# Fitting a nanobody to D-alanyl-D-alanine dipeptidase

The target is an actinomycete D-alanyl-D-alanine dipeptidase, an enzyme that splits a building block of the bacterial cell wall. The site spans two helical stretches and their neighbouring loops.

Target sequence: MRLVDVRRDSRLLVDERKWQDSAGAFANLRKGVLDRLFKAQTLLPEGMRLLFVEGYRPPSLQRHYFDEYAHQLRTDHPDWSLEQVRSAASRYVSPPEIAPHSAGAAVDLTLADADGRELDMGTRMNATPEESADACYTQADNISGGARSHRDILSTALTTAGLVNYPTEWWHWSYGDRYWALMTGAETAHYGPRELD

Starting nanobody: QVQLQESGGGLVQPGGSLRLSCAASGSTFGIFFMGWYRQVPGKERELVATIISDGSTYFADSARGRFTISRGNAKNTVYLQMNNLKPEDTAVYYCWSADLLTTTGRTWGQGTQVTVSS

Folding the sequences together gives this model.
Amino acid sequence: MRLVDVRRDSRLLVDERKWQDSAGAFANLRKGVLDRLFKAQTLLPEGMRLLFVEGYRPPSLQRHYFDEYAHQLRTDHPDWSLEQVRSAASRYVSPPEIAPHSAGAAVDLTLADADGRELDMGTRMNATPEESADACYTQADNISGGARSHRDILSTALTTAGLVNYPTEWWHWSYGDRYWALMTGAETAHYGPRELD
Amino acid sequence: QVQLQESGGGLVQPGGSLRLSCAASGSTFGIFFMGWYRQVPGKERELVATIISDGSTYFADSARGRFTISRGNAKNTVYLQMNNLKPEDTAVYYCWSADLLTTTGRTWGQGTQVTVSS
Repeated sequence: MRLVDVRRDSRLLVDERKWQDSAGAFANLRKGVLDRLFKAQTLLPEGMRLLFVEGYRPPSLQRHYFDEYAHQLRTDHPDWSLEQVRSAASRYVSPPEIAPHSAGAAVDLTLADADGRELDMGTRMNATPEESADACYTQADNISGGARSHRDILSTALTTAGLVNYPTEWWHWSYGDRYWALMTGAETAHYGPRELD
Repeated sequence: QVQLQESGGGLVQPGGSLRLSCAASGSTFGIFFMGWYRQVPGKERELVATIISDGSTYFADSARGRFTISRGNAKNTVYLQMNNLKPEDTAVYYCWSADLLTTTGRTWGQGTQVTVSS
């Protein structure tokens, strides 16, 4: 049930460029999820590697992101009930009670070449539908053929390793959380949101 | 509250086809997952197929390749197209739904019987 720091294993490339957190919360992950990433990496074409960007997200940070987006929706839809706002917001930003990142079960991933350079995936990670004309959706067709191929490579490897994708975010994959269980028909989730030890 | 109503079950010969429908009513704007489970008497319910709000699908191994799942234009109706039916597909088929917010799981329909027999 404990989280592991993925930076302690050199088999996985980790992008540390945007994180100034001395505790390294972003680099933590459930061991069962990490083992599946290693499996997925063995399925990539020679010369490609997974690039890990974010795993664990503290519930307080997740709450901040959720509240920020929900506030924007209330501004844009002043006639919606709080329930409608919460439901619509959760389609894009999970509330902390069910957030796969806060369970240590989700990863934001991209692909890199043998030199560690990011491959073209069609959008930056965390691109919004508005800024990308929906190109952030995993199955988008308004991206280059090369980006389509890279997304298909990533998706096939992660799916074979047992992860599921959140379809509005080509980079977001999870295993063992509530979303995964509902999607795949598992009886229960293996992992729930928690605080970092 | 969400209420789910299935239709389209019945008796069919092996190799035949059926199309199940499920209509959701009530507070449906929160629905993110819909799909089908089935239950053979004396056994636990098992997943058949899932469809989510963007149209992405998941199929249990027993259904993959033979069944398809789709949503209607209003997105409050889902369909299960079952082809090349086999006697082992005989079961009560339940529509289910869930939103992203609840921690307690699935809402279920009443079920519709599918019988595959000579």

All structures and outcomes here are computed predictions, with no experimental confirmation. Numbering runs sequentially along each chain, without an antibody scheme, and residues belong to the nanobody unless marked as the target's.

Each design adds mutations to the reference, the best design so far, which is initially the starting nanobody. Mutations carry forward only when a design becomes the new reference.

## The binding loops and the target's helices

Is Phe29→Ser/Phe33→Lys/Ile52→Leu affinity-enhancing, affinity-reducing or neutral?

Result: Strongly affinity-reducing, as modelled. In the reference, Phe29 rests on target Gln84 and Ser87, Phe33 on target Tyr179, Leu182 and Met183, and Ile52 on target Pro167 and Met183. The variant cannot be placed reliably. Burying lysine in a hydrophobic patch may be costly, though no mutation is isolated.

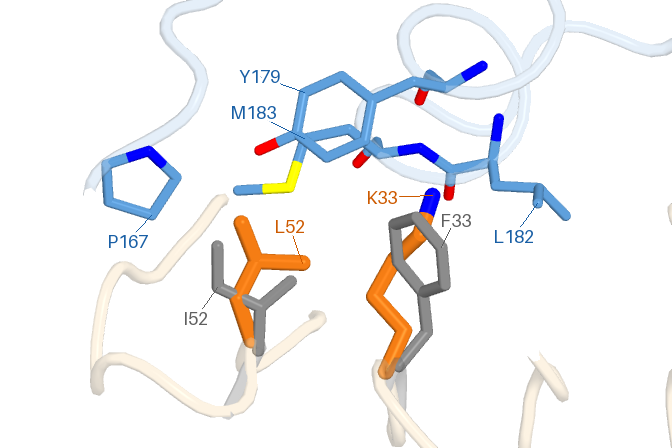
Phe33→Lys and Ile52→Leu overlaid on the reference pose, with old side chains gray, new ones orange, and target Pro167, Tyr179, Leu182 and Met183 blue. Each close-up shows one of several predicted models, with close polar atoms joined by dashes; the text counts only contacts that most of the models share.

Does Phe29→Val/Ala98→Phe/Arg106→Leu weaken or strengthen binding?

Result: It greatly weakens predicted binding. No dependable pose emerges. Valine shrinks position 29, phenylalanine adds bulk where Ala98 grazes target Leu182, and leucine cannot reproduce Arg106's hydrogen bond to the backbone of target Ala181.

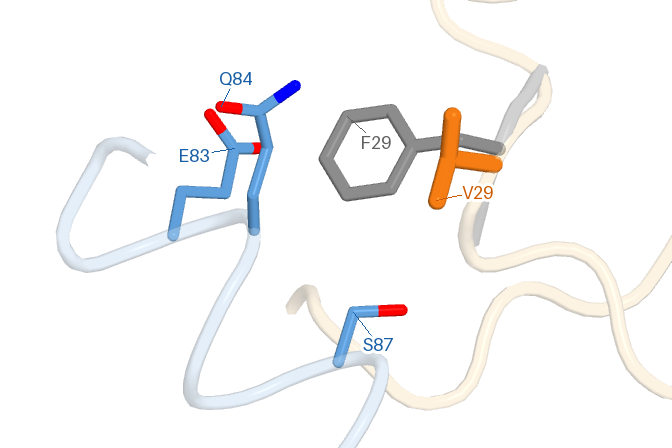
Phe29→Val overlaid on the reference pose, beside target Glu83, Gln84 and Ser87.

Is binding enhanced by Ile52→Phe?

Result: No, it is predicted to fall sharply. This mutation alone leaves the pose uncertain, suggesting that isoleucine's space against target Pro167 and Met183 cannot hold an aromatic ring.

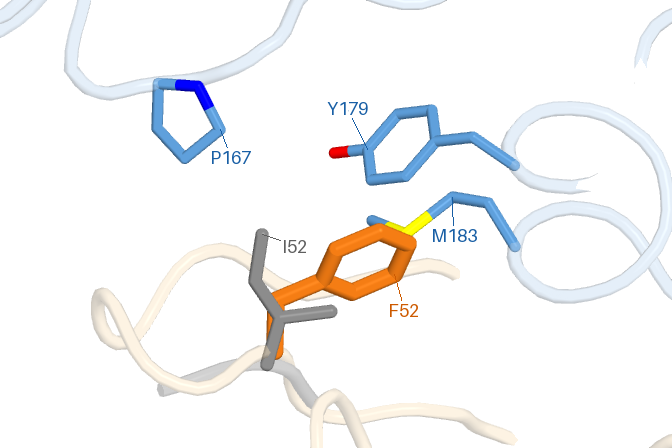
Ile52→Phe overlaid on the reference pose, beside target Pro167, Tyr179 and Met183.

What is the impact of Phe33→Tyr/Tyr58→Gln on binding?

Result: Negative, by prediction. Tyr33 keeps phenylalanine's partners, but Gln58 loses target Thr184 while retaining target Met183. Thr50 also loses its hydrogen bond to that methionine's backbone. Either mutation could be loosening this patch.

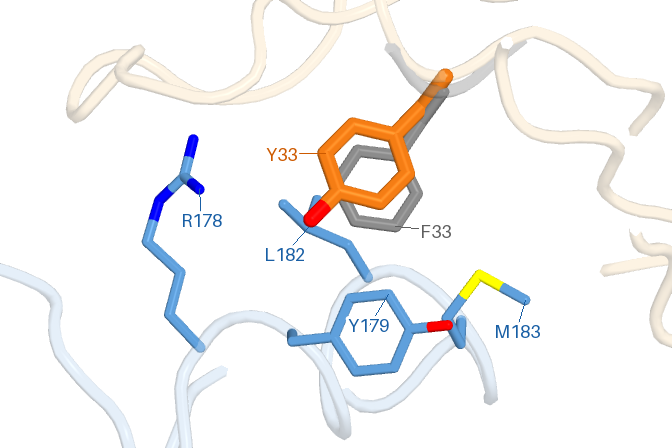
Phe33→Tyr with target Arg178, Tyr179, Leu182 and Met183.

Does Phe29→Tyr/Arg106→Ile improve binding?

Result: No, computed binding is far worse. Tyrosine adds a hydroxyl near target Gln84 and Ser87, while isoleucine removes the group that bonds to target Ala181. Without a trustworthy pose, the cause stays open.

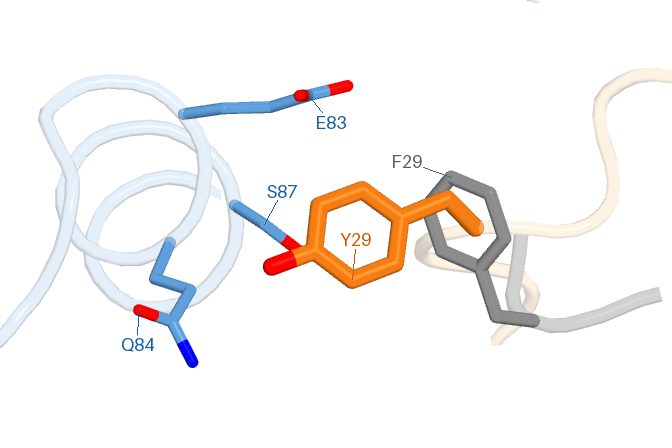
Phe29→Tyr with target Glu83, Gln84 and Ser87.

How does Ala98→Met affect recognition of the target?

Result: Predicted recognition suffers badly. Alanine only brushes target Leu182, yet methionine leaves no convincing pose. A longer side chain may crowd the interface or distort the nanobody's CDR3 loop.

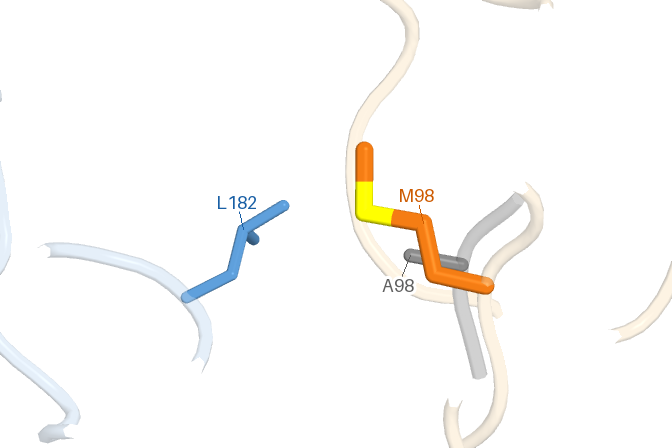
Ala98→Met with target Leu182.

## Around target Ser90 and Arg91

Would you classify Gly30→Leu/Ile31→Arg/Leu101→Ile as affinity-enhancing, affinity-reducing or neutral?

Result: Affinity-reducing, as computed. Position 30 stays peripheral, and Arg31 loses the backbone hydrogen bond that Ile31 makes to target Arg91, perhaps through charge repulsion. Ile101 trades target Pro95 for target Ser87. A new backbone bond from Thr104 to target Arg178 apparently fails to compensate.

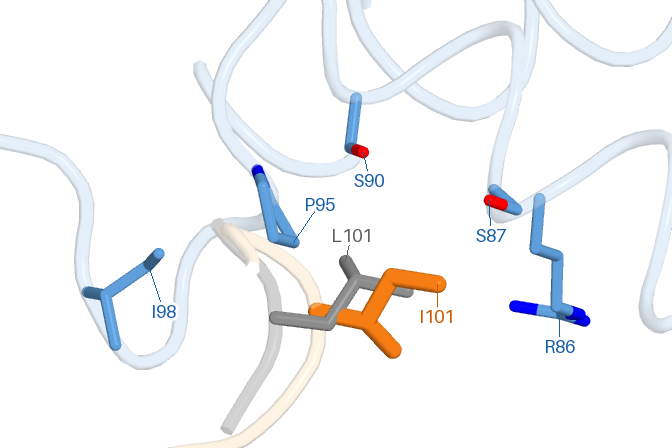
Leu101→Ile with target Arg86, Ser87, Ser90 and Pro95.

Does Ser56→Arg/Ala98→Tyr/Leu101→Gln strengthen binding or weaken it?

Result: Modelled binding weakens greatly. The pose is unresolved. Two small residues at the margin of contact become bulky, and polar glutamine replaces a leucine lying against target Arg86, Ser90 and Pro95. Crowding at 98 would fit the methionine result.

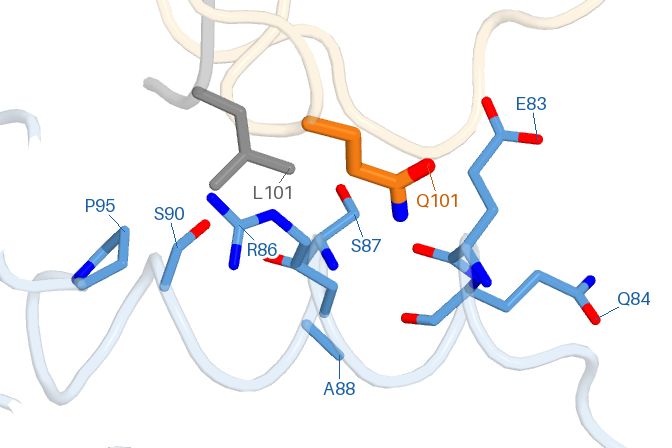
Leu101→Gln overlaid on the reference pose, beside target Arg86, Ser90 and Pro95.

Is binding enhanced by Gly30→Ser/Ser53→Asp?

Result: Yes, predicted binding is enhanced, and this becomes the reference. Where Ser53 hardly reaches target Arg91, Asp53 sits against it and forms a salt bridge. Ser30 makes only glancing contact, so the charge pairing is the likelier explanation, although neither mutation is tested alone.

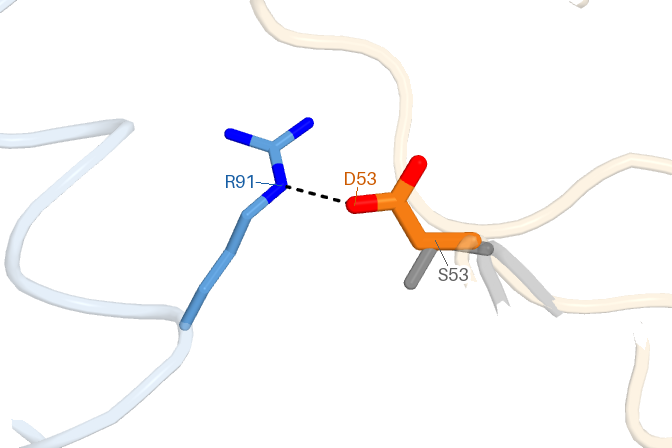
Ser53→Asp with target Arg91.

## CDR1 and its neighbours

How would you describe the impact of Ser30→Glu/Phe33→Gln?

Result: Strongly negative for predicted binding. No reliable pose is found. Glutamate adds charge near target Ser87 and Arg91, while glutamine is probably a poor substitute for a ring against target Tyr179, Leu182 and Met183.

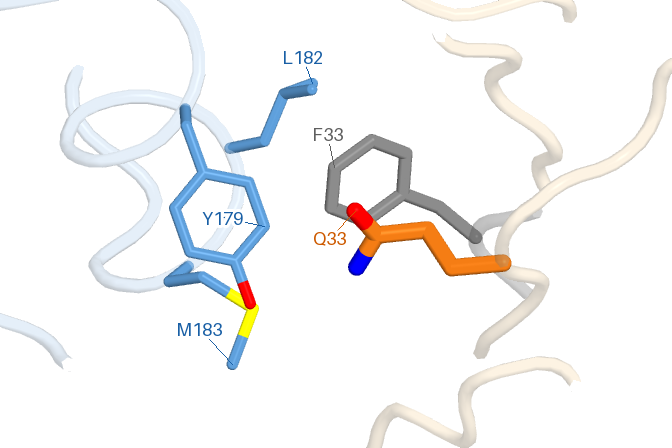
Phe33→Gln with target Tyr179, Leu182 and Met183.

Does Thr50→Asn/Leu100→Ile improve binding?

Result: No, it makes modelled binding worse. Asn50 keeps the hydrogen bond to target Met183 but loses threonine's packing there. Ile100 still meets target Ser90 but gives up target Arg91 and a backbone bond to target Arg178. Either set of losses could matter.

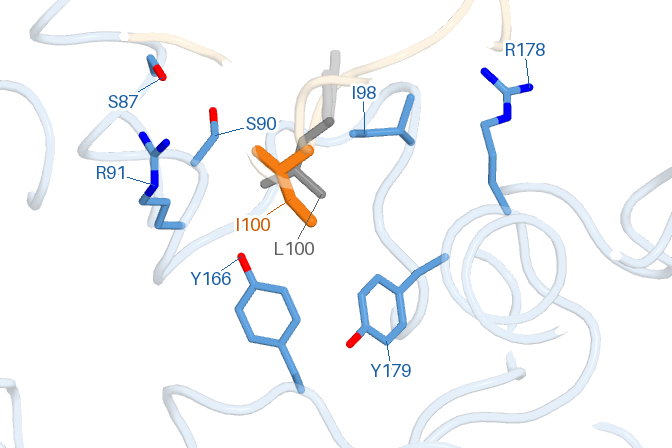
Leu100→Ile with target Ser90, Arg91 and Arg178.

What does Phe33→Tyr/Asp54→Asn do to recognition?

Result: Recognition is predicted to suffer. Tyr33 keeps the same partners, Asn54 touches target Thr168 as well as target Pro167, and Leu101 gains target Ile98. These contacts do not explain the decline. Both designs containing Tyr33 fare worse, hinting that its hydroxyl is unwelcome.

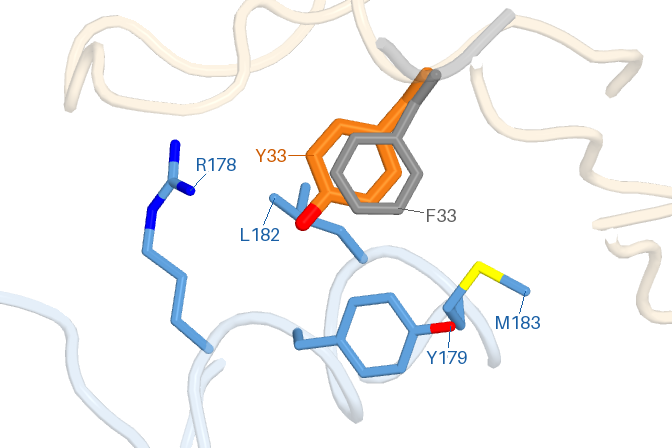
Phe33→Tyr with target Arg178, Tyr179, Leu182 and Met183.

Is Phe29→His affinity-enhancing, affinity-reducing or neutral?

Result: About neutral in the prediction, so the reference stays. Histidine loses phenylalanine's packing on target Gln84 and Ser87. Backbone bonds from positions 29 and 31 to target Arg91 also disappear, as does Leu100's contact with target Ser90, suggesting these interactions are dispensable.

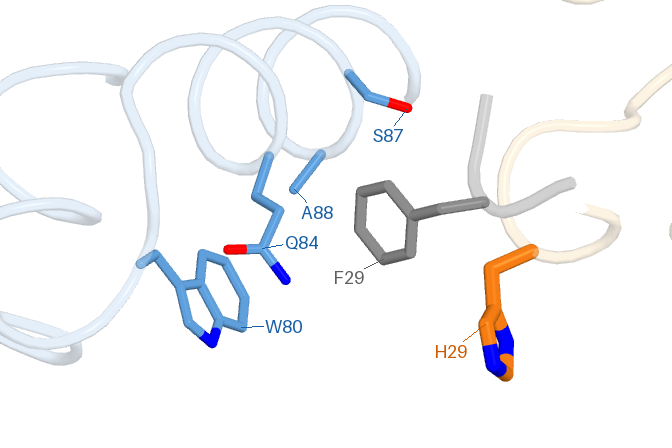
Phe29→His with target Trp80, Gln84, Ser87 and Ala88.

Does Ser30→Phe/Phe33→Leu/Ser56→Pro weaken or strengthen binding?

Result: It weakens computed binding severely. Phe30 gains packing on target Ser87, Ala88 and Arg91, and Pro56 on target Tyr137 and Pro167. However, Leu33 retains only target Leu182, and Leu47 leaves target Thr184. Target Arg91 loses its bonds to the CDR1 backbone and now lies near the like-charged Lys75. The added contacts seem unable to offset a disrupted core.

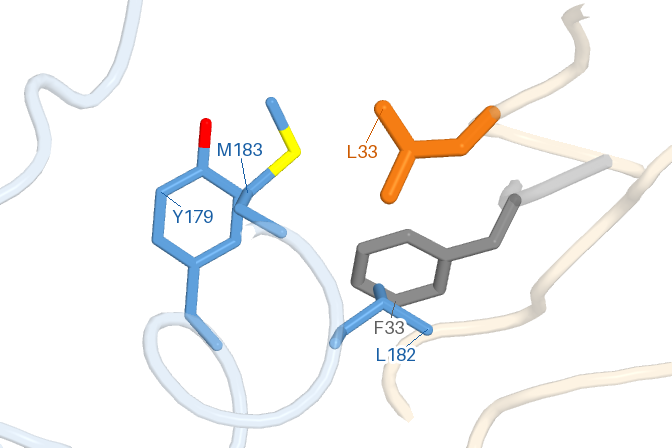
Phe33→Leu with target Tyr179, Leu182 and Met183.

Is binding enhanced by Phe29→Glu/Phe33→Leu/Asp99→Thr?

Result: No, predicted binding is greatly diminished. Glu29 bonds through its backbone to target Ser87 instead of target Arg91, loses the ring's packing and brings negative charge near target Glu83. Leu33 loses target Tyr179, and Leu100 loses target Ser90, while Thr99 preserves the backbone bond to target Arg178. Repulsion and poorer packing may both contribute.

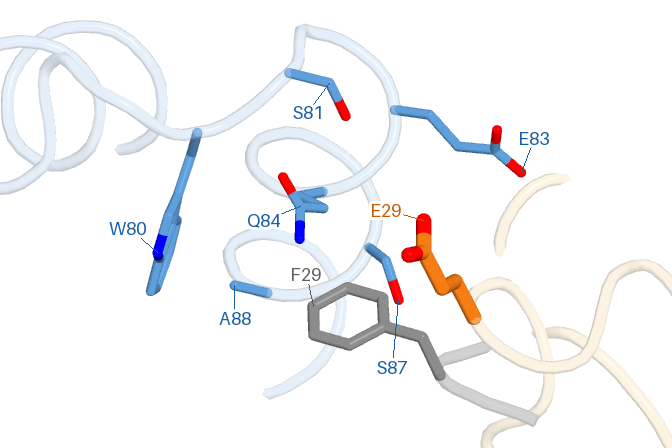
Phe29→Glu with target Glu83, Gln84 and Ser87.

## Along CDR3 and CDR2

What impact does Asp99→Ser have on binding?

Result: Positive, as modelled, and this becomes the reference. Both residues bond to target Arg178 through their backbone, so the contacts do not explain the gain. One possibility is that a small, neutral side chain sheds water more easily than aspartate.

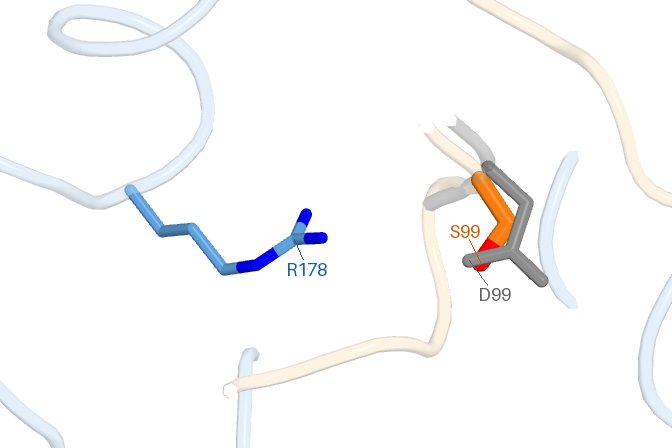
Asp99→Ser with target Arg178.

Does Arg106→Trp improve binding?

Result: No, predicted binding is much worse. Tryptophan still lies against target Leu182 but loses the hydrogen bond to target Ala181. Elsewhere, Phe32 parts from target Tyr166, Ala98 from target Leu182, and Thr102 from target Arg178. Arginine's long, polar side chain may help seat the whole loop.

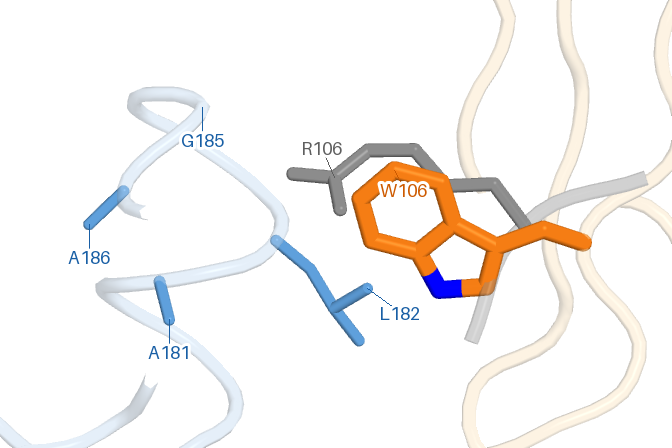
Arg106→Trp with target Ala181, Leu182, Gly185 and Ala186.

How does Ile52→Thr/Asp54→Phe/Leu101→Tyr affect recognition?

Result: Predicted recognition improves, and this becomes the reference. The smaller Thr52 keeps target Met183 but releases target Pro167. Where Asp54 meets only that proline, Phe54 also reaches target Arg91, Tyr92, Tyr137, Tyr166 and Thr168, an aromatic-rich setting that plausibly suits a ring.

Tyr101 leaves target Pro95 but stays against the helix, adding a hydrogen bond to target Glu83 and a backbone bond to target Arg86. The CDR1 backbone bonds to target Arg91 are lost. Both new rings may help, but their contributions cannot be separated.

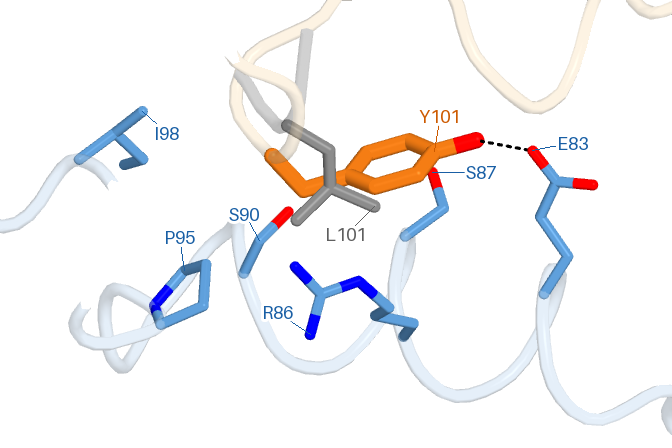
Leu101→Tyr with target Glu83, Arg86, Ser87, Ser90 and Pro95.

## The whole interface

The best design carries Gly30→Ser/Ile52→Thr/Ser53→Asp/Asp54→Phe/Asp99→Ser/Leu101→Tyr and is predicted to bind far better than the starting nanobody, with a confidently modelled interface.

Final sequence: QVQLQESGGGLVQPGGSLRLSCAASGSTFSIFFMGWYRQVPGKERELVATITDFGSTYFADSARGRFTISRGNAKNTVYLQMNNLKPEDTAVYYCWSASLYTTTGRTWGQGTQVTVSS

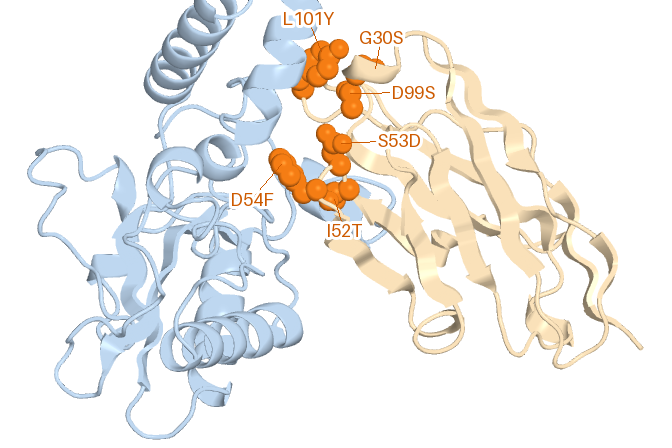
The final complex, with the target pale blue, the nanobody pale orange and side chains that differ from the start as orange spheres.

The predictions favor a hydrophobic core over target Tyr179, Leu182 and Met183, with Phe33 supported by Thr50, Tyr58 and Trp96. Every design replacing Phe33 fares worse, though each carries other mutations too. Beside this core, they favor Arg106 bonding to target Ala181, the CDR3 backbone bonding to target Arg178, and serine over aspartate at 99.

Further out, they favor an acidic residue at 53 facing target Arg91, an aromatic ring at 54 among the target's tyrosines, and tyrosine at 101 reaching target Glu83. These preferences are inferred from combined mutations.

The clearest things to avoid are phenylalanine at 52, bulk at 98 and loss of arginine at 106, each supported by a single mutation. Position 29 tolerates histidine, but the predictions tentatively argue against placing a negative charge there, next to target Glu83.